Designing a minibinder against archaeal V-type ATP synthase subunit F

How can a small protein cover a surface rich in nonpolar side chains while accommodating the charged groups among them? Burying hydrocarbon is favorable when the shapes match, whereas taking a charge out of water is costly unless it finds a partner. This site on subunit F of an archaeal V-type ATP synthase poses both problems.

Target sequence: MLLRKLMDGCLNLKVAAVGDPVFISGFMLAGAEGFEATSGEEVIKLVRELTESGRYGLVVLPERFVEETKELRSKLIREGRIVPIFAFIPDYTGVKGRRVEELKRSISLAVGAELKL

Starting binder, 65 residues: NNFEFNFKNKKEARIAKALVEIMLDYAYELIEEGGEEALLTEEQYEIVKKIAEEMMEAIEEELEN

In silico complex, binder last:
Amino acid sequence: MLLRKLMDGCLNLKVAAVGDPVFISGFMLAGAEGFEATSGEEVIKLVRELTESGRYGLVVLPERFVEETKELRSKLIREGRIVPIFAFIPDYTGVKGRRVEELKRSISLAVGAELKL
Amino acid sequence: NNFEFNFKNKKEARIAKALVEIMLDYAYELIEEGGEEALLTEEQYEIVKKIAEEMMEAIEEELEN
Repeated sequence: MLLRKLMDGCLNLKVAAVGDPVFISGFMLAGAEGFEATSGEEVIKLVRELTESGRYGLVVLPERFVEETKELRSKLIREGRIVPIFAFIPDYTGVKGRRVEELKRSISLAVGAELKL
Repeated sequence: NNFEFNFKNKKEARIAKALVEIMLDYAYELIEEGGEEALLTEEQYEIVKKIAEEMMEAIEEELEN
């Protein structure tokens, strides 16, 4: 019952992507609302605003902001709040990092071709 | 929720699906690696999975027309 109620609530809410322009452009292609923020301070402020709005069930961030958002995420848990849920995109080296960087390049090329037209 | 798309070509749709898949795959890894520092509970992961599935289904429906 509790999981079902929470799932129904989250599915009726929007998805936000917060990060650099290439990152948000990619998730906007996938149907998210994009919000540009590049510094940790910008991210924390924006994520707090998105959380308080009550409009978003999922917020997607680059992994580099895991530590900077930790206190906000912990506060939500302590308050018993389950939304927004936070998902992260890996920012690392190796096989998974190479795939992410290749995808970022594909997004950048797609956006660049659009702007040149 | 409903997702609306305006893909210019199939490459954009493939990029969108790949991002959603990476998000879901990493969410699963973050459950196992986190311990008490876990970024997601199992319940939250199930919700992320459902959202990701709906996003990918919506993208595929758009491509069929």

All structures and outcomes here come from computation, and none has been checked at the bench. Each variant is built on and compared with the template, the best design so far, and changes always refer to the binder.

What happens when the starting design takes E12K, I22E and L39H?

Prediction: The modelled interaction gets much weaker, and the template stays. In the first helix, binder E12 lies against target L29 and binder I22 against target I89 and V100, while loop residue L39 has no regular partner. The variant cannot be placed reliably. A carboxylate facing nonpolar side chains is a plausible cause, although the other changes may contribute.

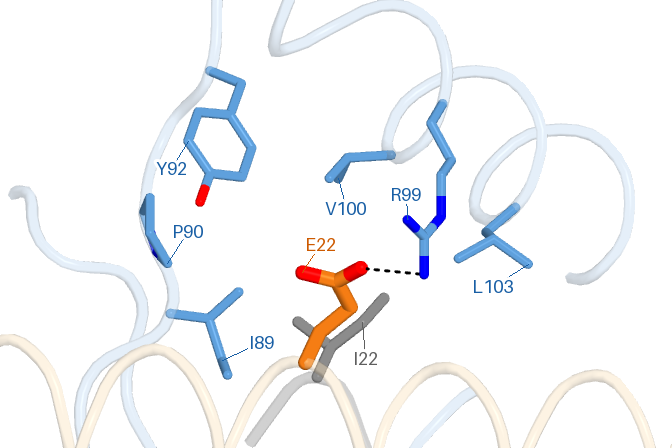
I22E near target I89, V100 and L103, with the old side chain gray, the new one orange and target residues blue. Each close-up shows one of several predicted models, with close polar atoms joined by dashes; some don't hold up in repeat predictions, and the text doesn't count them.

How does the binder respond to I15D with I47W?

Prediction: Predicted affinity decreases sharply, so neither is kept. Binder I15 originally touches target L29, L103 and I107, and binder I47, in the second helix, meets target I85. No dependable bound arrangement emerges afterward. Aspartate may be costly to bury and tryptophan too bulky, and either could account for the loss.

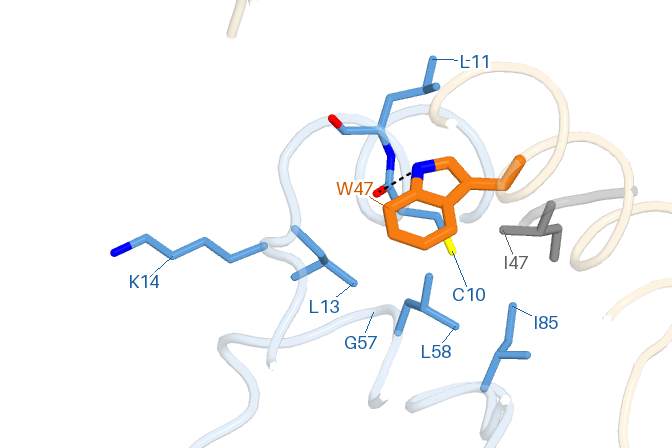
I47W with target C10, L11, L58 and I85.

What follows from pairing L39D with E46Y?

Prediction: Predicted affinity is essentially unchanged, and the template stands. Binder loop position 39 has no lasting contact as leucine or aspartate. In the second helix, Y46 reaches target M7 where glutamate had no partner, and binder N2 gains a hydrogen bond to the backbone of target L13. Added contacts evidently need not bring a net gain.

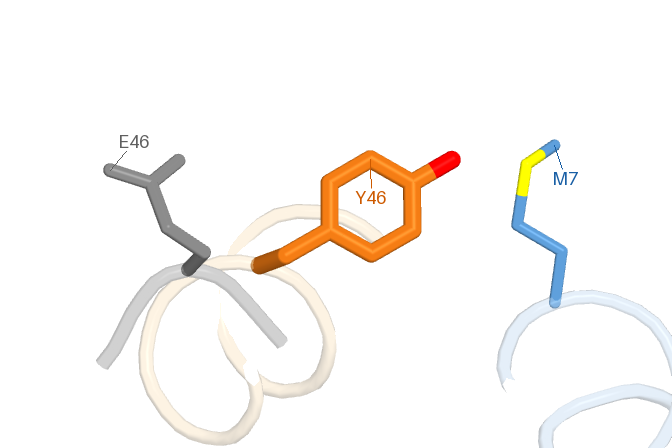
E46Y beside target M7.

What is the effect of M23L and I47L, one in each helix?

Prediction: The pair is expected to hurt and is set aside. Binder M23 spans target F27, L58 and V60, but leucine retains only L58. Binder position 47 meets target I85 either way. The contacts suggest that methionine's longer, flexible chain suits this nonpolar patch, though its contribution is not isolated.

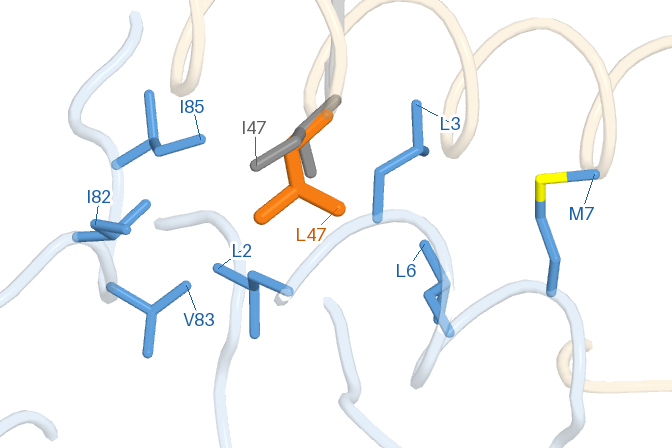
I47L among target L3, L6, M7 and I85.

How does a variant with L19A and M56L fare?

Prediction: The modelled interaction gets stronger, and both changes enter the template. In the first helix, A19 keeps leucine's contacts with target G26 and F27 but gives up L103. Binder position 56, in the second helix, has no steady contact before or after.

Elsewhere, binder D25 gains a salt bridge with target R99, and binder N1 and L30 reach target L11 and A87 respectively, while binder Y26 leaves target I89. A smaller residue at 19 may let the helix settle differently, although M56L could also act through the fold.

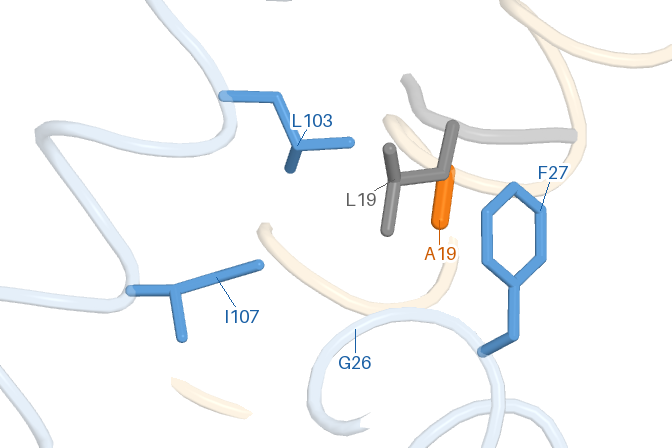
L19A facing target G26, F27, L103 and I107.

What do E21K and I47T do to this template?

Prediction: They are expected to hurt greatly, and both are dropped. Binder E21, in the first helix, only grazes target R99, whereas binder I47 nestles among target L3, L6, M7 and I85. The variant's placement is uncertain. Threonine probably serves that hydrophobic cluster poorly, and lysine may be repelled by the arginine.

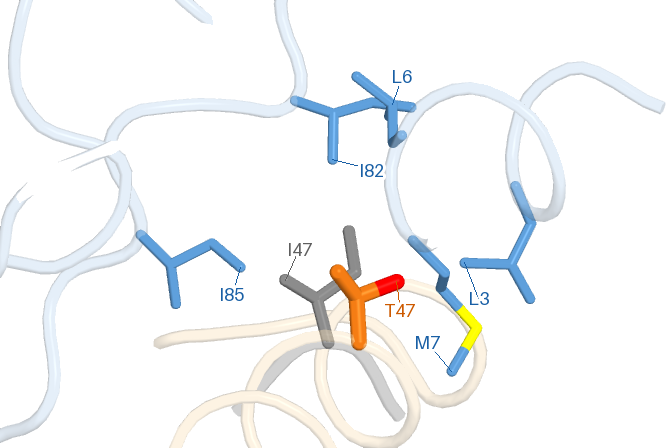
I47T laid onto the earlier design's pose, near target L3, L6, M7 and I85.

Where does combining M23D and L30Y lead?

Prediction: There is a large decrease in predicted affinity, and the template is retained. In its first helix, M23 contacts target F27, L58, V60 and I89, and binder L30 contacts target A87 and F88. The variant yields no trustworthy complex. Burying a charge at 23 seems the likelier difficulty, but the tyrosine cannot be cleared.

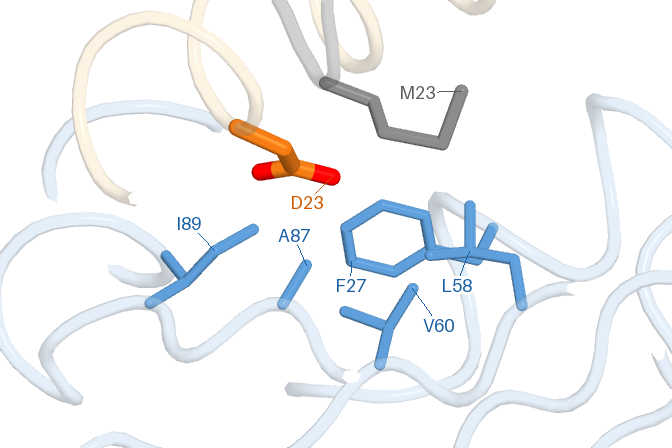
M23D with target F27, L58, V60 and I89.

What comes of E12Q together with E36V?

Prediction: The modelled interaction gets weaker, so the pair is discarded. Binder Q12 stays against target L29 and adds contact with V111 and a hydrogen bond to E114. Binder loop position 36 remains unengaged. However, binder N1 and E54 lose target L11, and binder L30 loses target A87. These distant losses may outweigh the local gain.

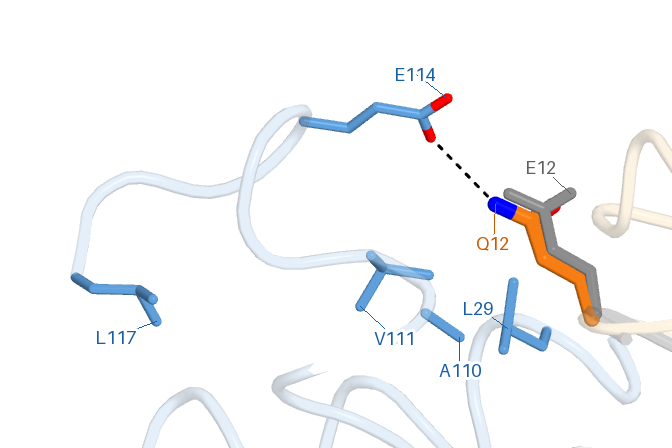
E12Q near target L29, V111 and E114.

How do F3S and L30M affect the complex?

Prediction: Predicted affinity decreases, and neither is adopted. In the binder's opening loop, F3 rests on target G31, a contact serine does not maintain, and binder N1 also leaves target L11. Binder M30 keeps target A87 but loses F88. Glycine leaves its backbone accessible to a flat ring, so removing the phenylalanine may loosen the loop.

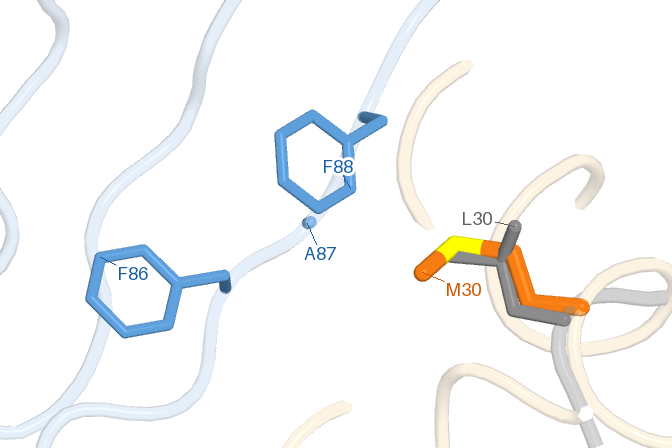
L30M beside target F86, A87 and F88.

What results from Y26M with L40F?

Prediction: The pair is expected to hurt badly and is not carried forward. In the first helix, Y26 touches target P90 and K96 and hydrogen bonds to the K96 backbone, while methionine touches I89 and P90. Binder loop residue L40 only brushes target I85 and F86, but phenylalanine engages both, plus A87.

Despite some gains elsewhere, binder M23, L30 and I59 lose target V60, A87 and A30 respectively. The larger loop residue might displace the binder, but the contacts do not clearly explain so large an effect.

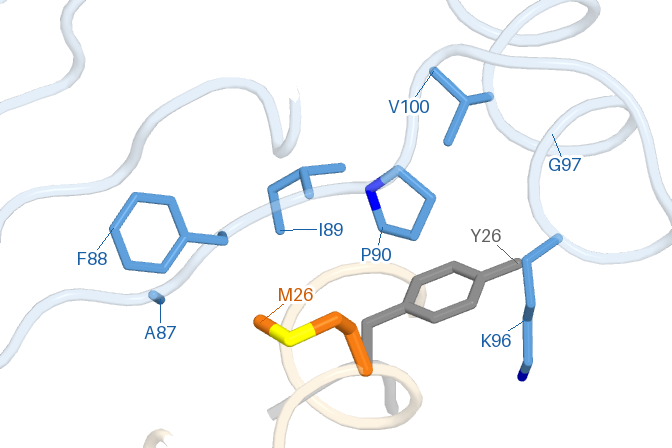
Y26M with target I89, P90 and K96.

What if the binder takes valines through F5V and M55V?

Prediction: The modelled interaction becomes far weaker, leaving the template as it is. F5 in the opening loop and M55 in the second helix both cover target A30, and the variant has no reliably defined position. Shortening both may uncover that alanine, or beta-branched valine may unsettle the helix. This pair alone cannot assign the blame.

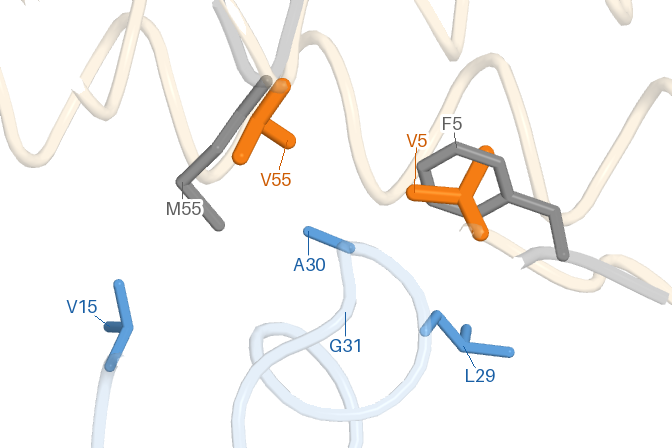
M55V and F5V laid onto the earlier design's pose, near target V15, L29, A30 and G31.

How do L24Y, L40I and E54L work out together?

Prediction: Predicted affinity goes down, and none is retained. Binder position 24, in the first helix, stays out of contact. Binder I40 skims only target F86, and position 54 in the second helix still meets target L11. Binder N1 loses target L11, M23 loses target V60, and Y26 loses its hydrogen bond to target K96, suggesting an indirect shift in fit.

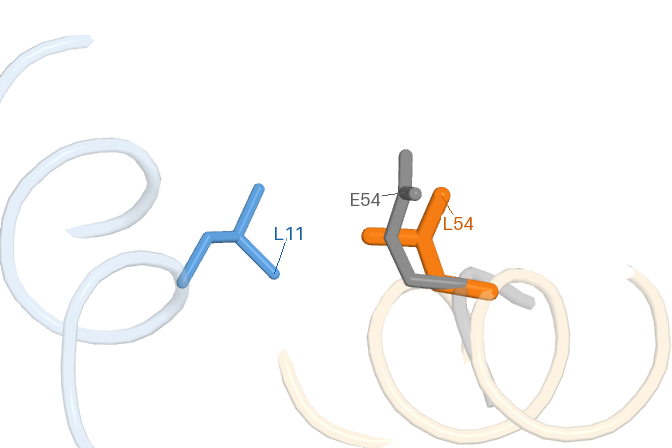
E54L beside target L11.

What is the outcome of E21D with E37Q?

Prediction: These changes are expected to hurt, so the template holds. Binder position 21 remains at the fringe of target R99, and loop position 37 has no persistent partner in either design. Binder F5 gains target L29 and G31, while binder N1 and I59 lose target L11 and A30 respectively. Contacts at the changed positions offer no clear explanation.

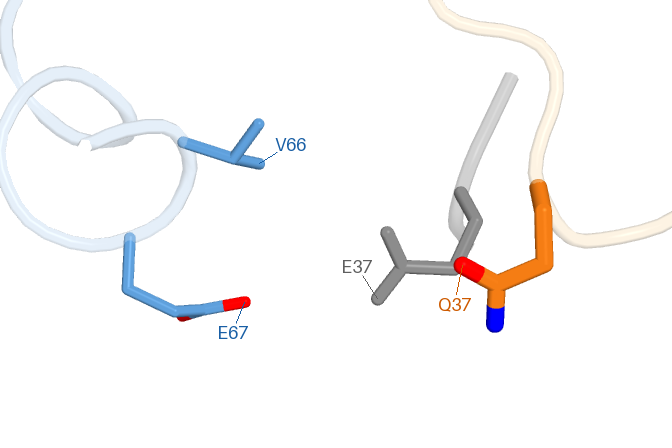
E37Q near target V66 and E67.

What happens with F5V, E21G and K50E?

Prediction: Predicted affinity increases, and this variant becomes the template. Binder V5 still covers target A30. G21 gives up the faint contact with target R99, and E50, in the second helix, lacks lysine's contact with target M7. Binder F3, K8 and Y26 gain target V15, E114 and I89 respectively, while binder N1 and E54 leave target L11 and binder L39 leaves target V66.

No single change can take the credit. Still, valine is tolerated at 5 here, which points to M55V, alone or in combination, as the earlier difficulty.

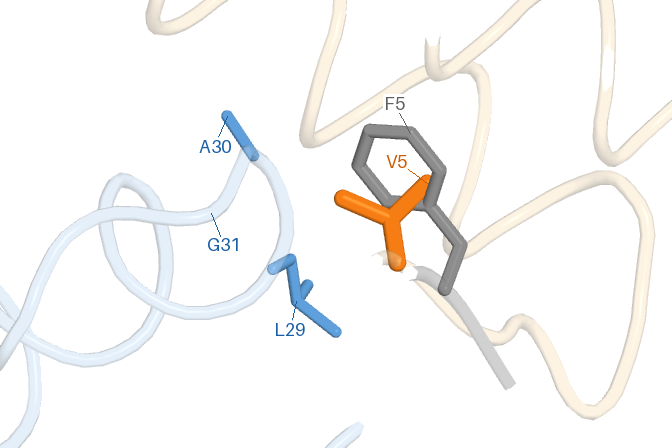
F5V facing target L29, A30 and G31.

How does this template respond to F3L and M23W?

Prediction: Predicted affinity falls steeply, and both are rejected. Binder F3 lies over target V15 and G31, and binder M23 over target L58 and V60, but the variant's contacts cannot be read with confidence. A rigid indole may not fit where methionine can bend, and leucine may replace the flat ring poorly.

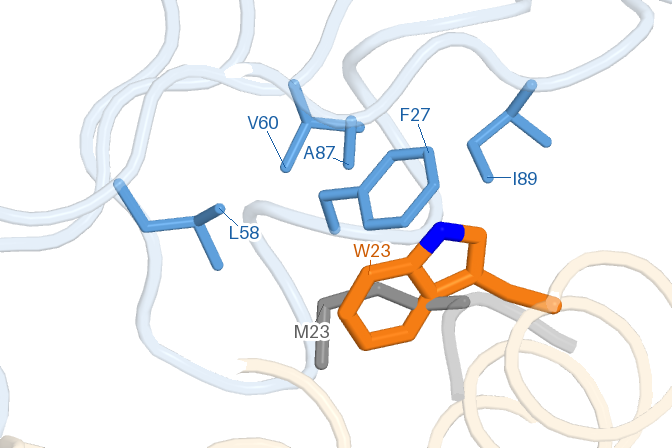
M23W among target F27, L58, V60 and I89.

What do V5L and A16M bring about?

Prediction: A much weaker modelled interaction results, so the template is unchanged. Binder V5 contacts target A30, and A16 in the first helix sits against target L29 and A30. With both enlarged, no convincing placement is found. Position 5 has already accommodated phenylalanine, so crowding by methionine at 16 is the more plausible cause.

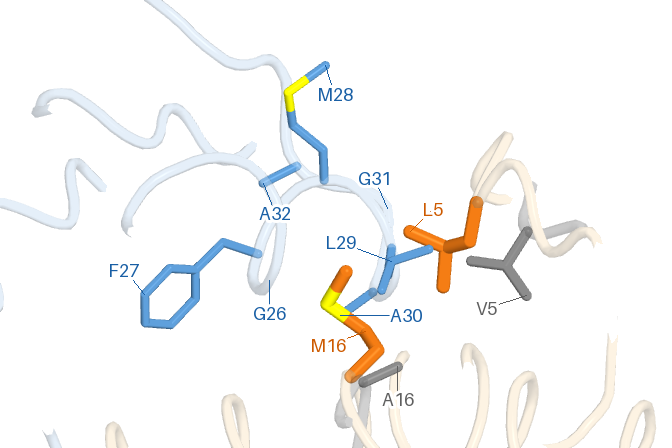
A16M and V5L laid onto the earlier design's pose, near target G26, L29, A30 and G31.

How does F3I with Q44V compare?

Prediction: It is expected to hurt severely, and neither change stays. Binder F3 covers target V15 and G31, while Q44 in the second helix touches target I85 and hydrogen bonds to the backbone of target I82. The variant's binding geometry is unresolved. Valine's side chain cannot make that bond, and the ring at 3 is again missing, so both losses may matter.

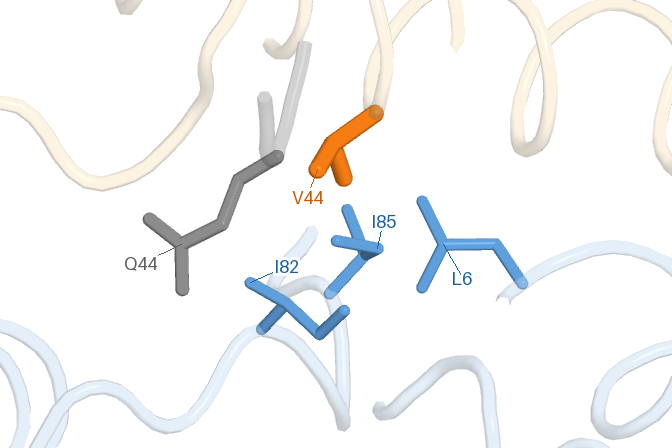
Q44V with target L6, I82 and I85.

What follows from Y26S and L30D?

Prediction: The pair is expected to help, and both join the template. Binder S26 keeps target P90 but gives up I89 and K96, including the backbone hydrogen bond. Binder D30 lacks leucine's contacts with target A87 and F88.

Elsewhere, binder M23 trades target V60 for I89 and binder I47 gains target L6 and M7, while binder K8 and I22 lose packing against target E114 and R99 respectively. Smaller polar residues here may let the helices seat better, though the local contacts alone do not explain the gain.

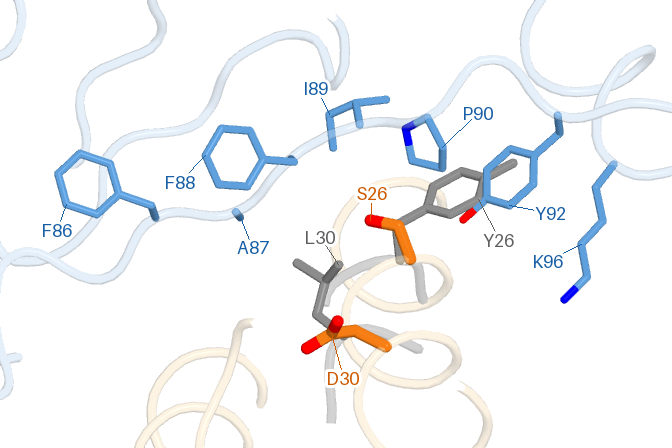
Y26S and L30D near target A87, F88, P90 and K96.

This last template is the best design overall. It carries F5V, L19A, E21G, Y26S, L30D, K50E and M56L, and its confidently modelled interaction is predicted to be far stronger than the starting one.

Final sequence: NNFEVNFKNKKEARIAKAAVGIMLDSAYEDIEEGGEEALLTEEQYEIVKEIAEEMLEAIEEELEN

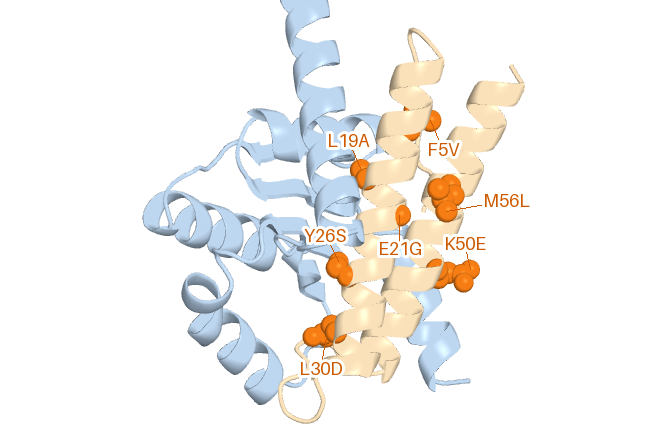
The whole final complex, with the target pale blue, the binder pale orange and side chains that differ from the start as orange spheres.

What, then, does this target want from a binder? The predictions favor a closely fitted nonpolar core: flexible M23 against target F27, L58 and I89, branched I47 against target L6, M7, C10 and I85, and binder I15 and I22 along the target helix running through V100 and I107. They also favor an aromatic ring at binder position 3, alanines at 16 and 19, and M55 beside V5 over target A30.

Around that core, the favored design has binder Q44 hydrogen bonding to the backbone of target I82, and binder K8, D25 and E29 forming salt bridges with target E114, R99 and K96 respectively. Small polar residues suit binder positions 26 and 30 when introduced together.

The predictions argue against acidic residues at binder positions 15, 22 and 23, extra bulk at 16, 23 and 47, a polar residue at 47, and removal of F3 or Q44. Because every variant combines changes, these preferences remain inferences, but they point to fit in the core mattering more than added contacts at the edge.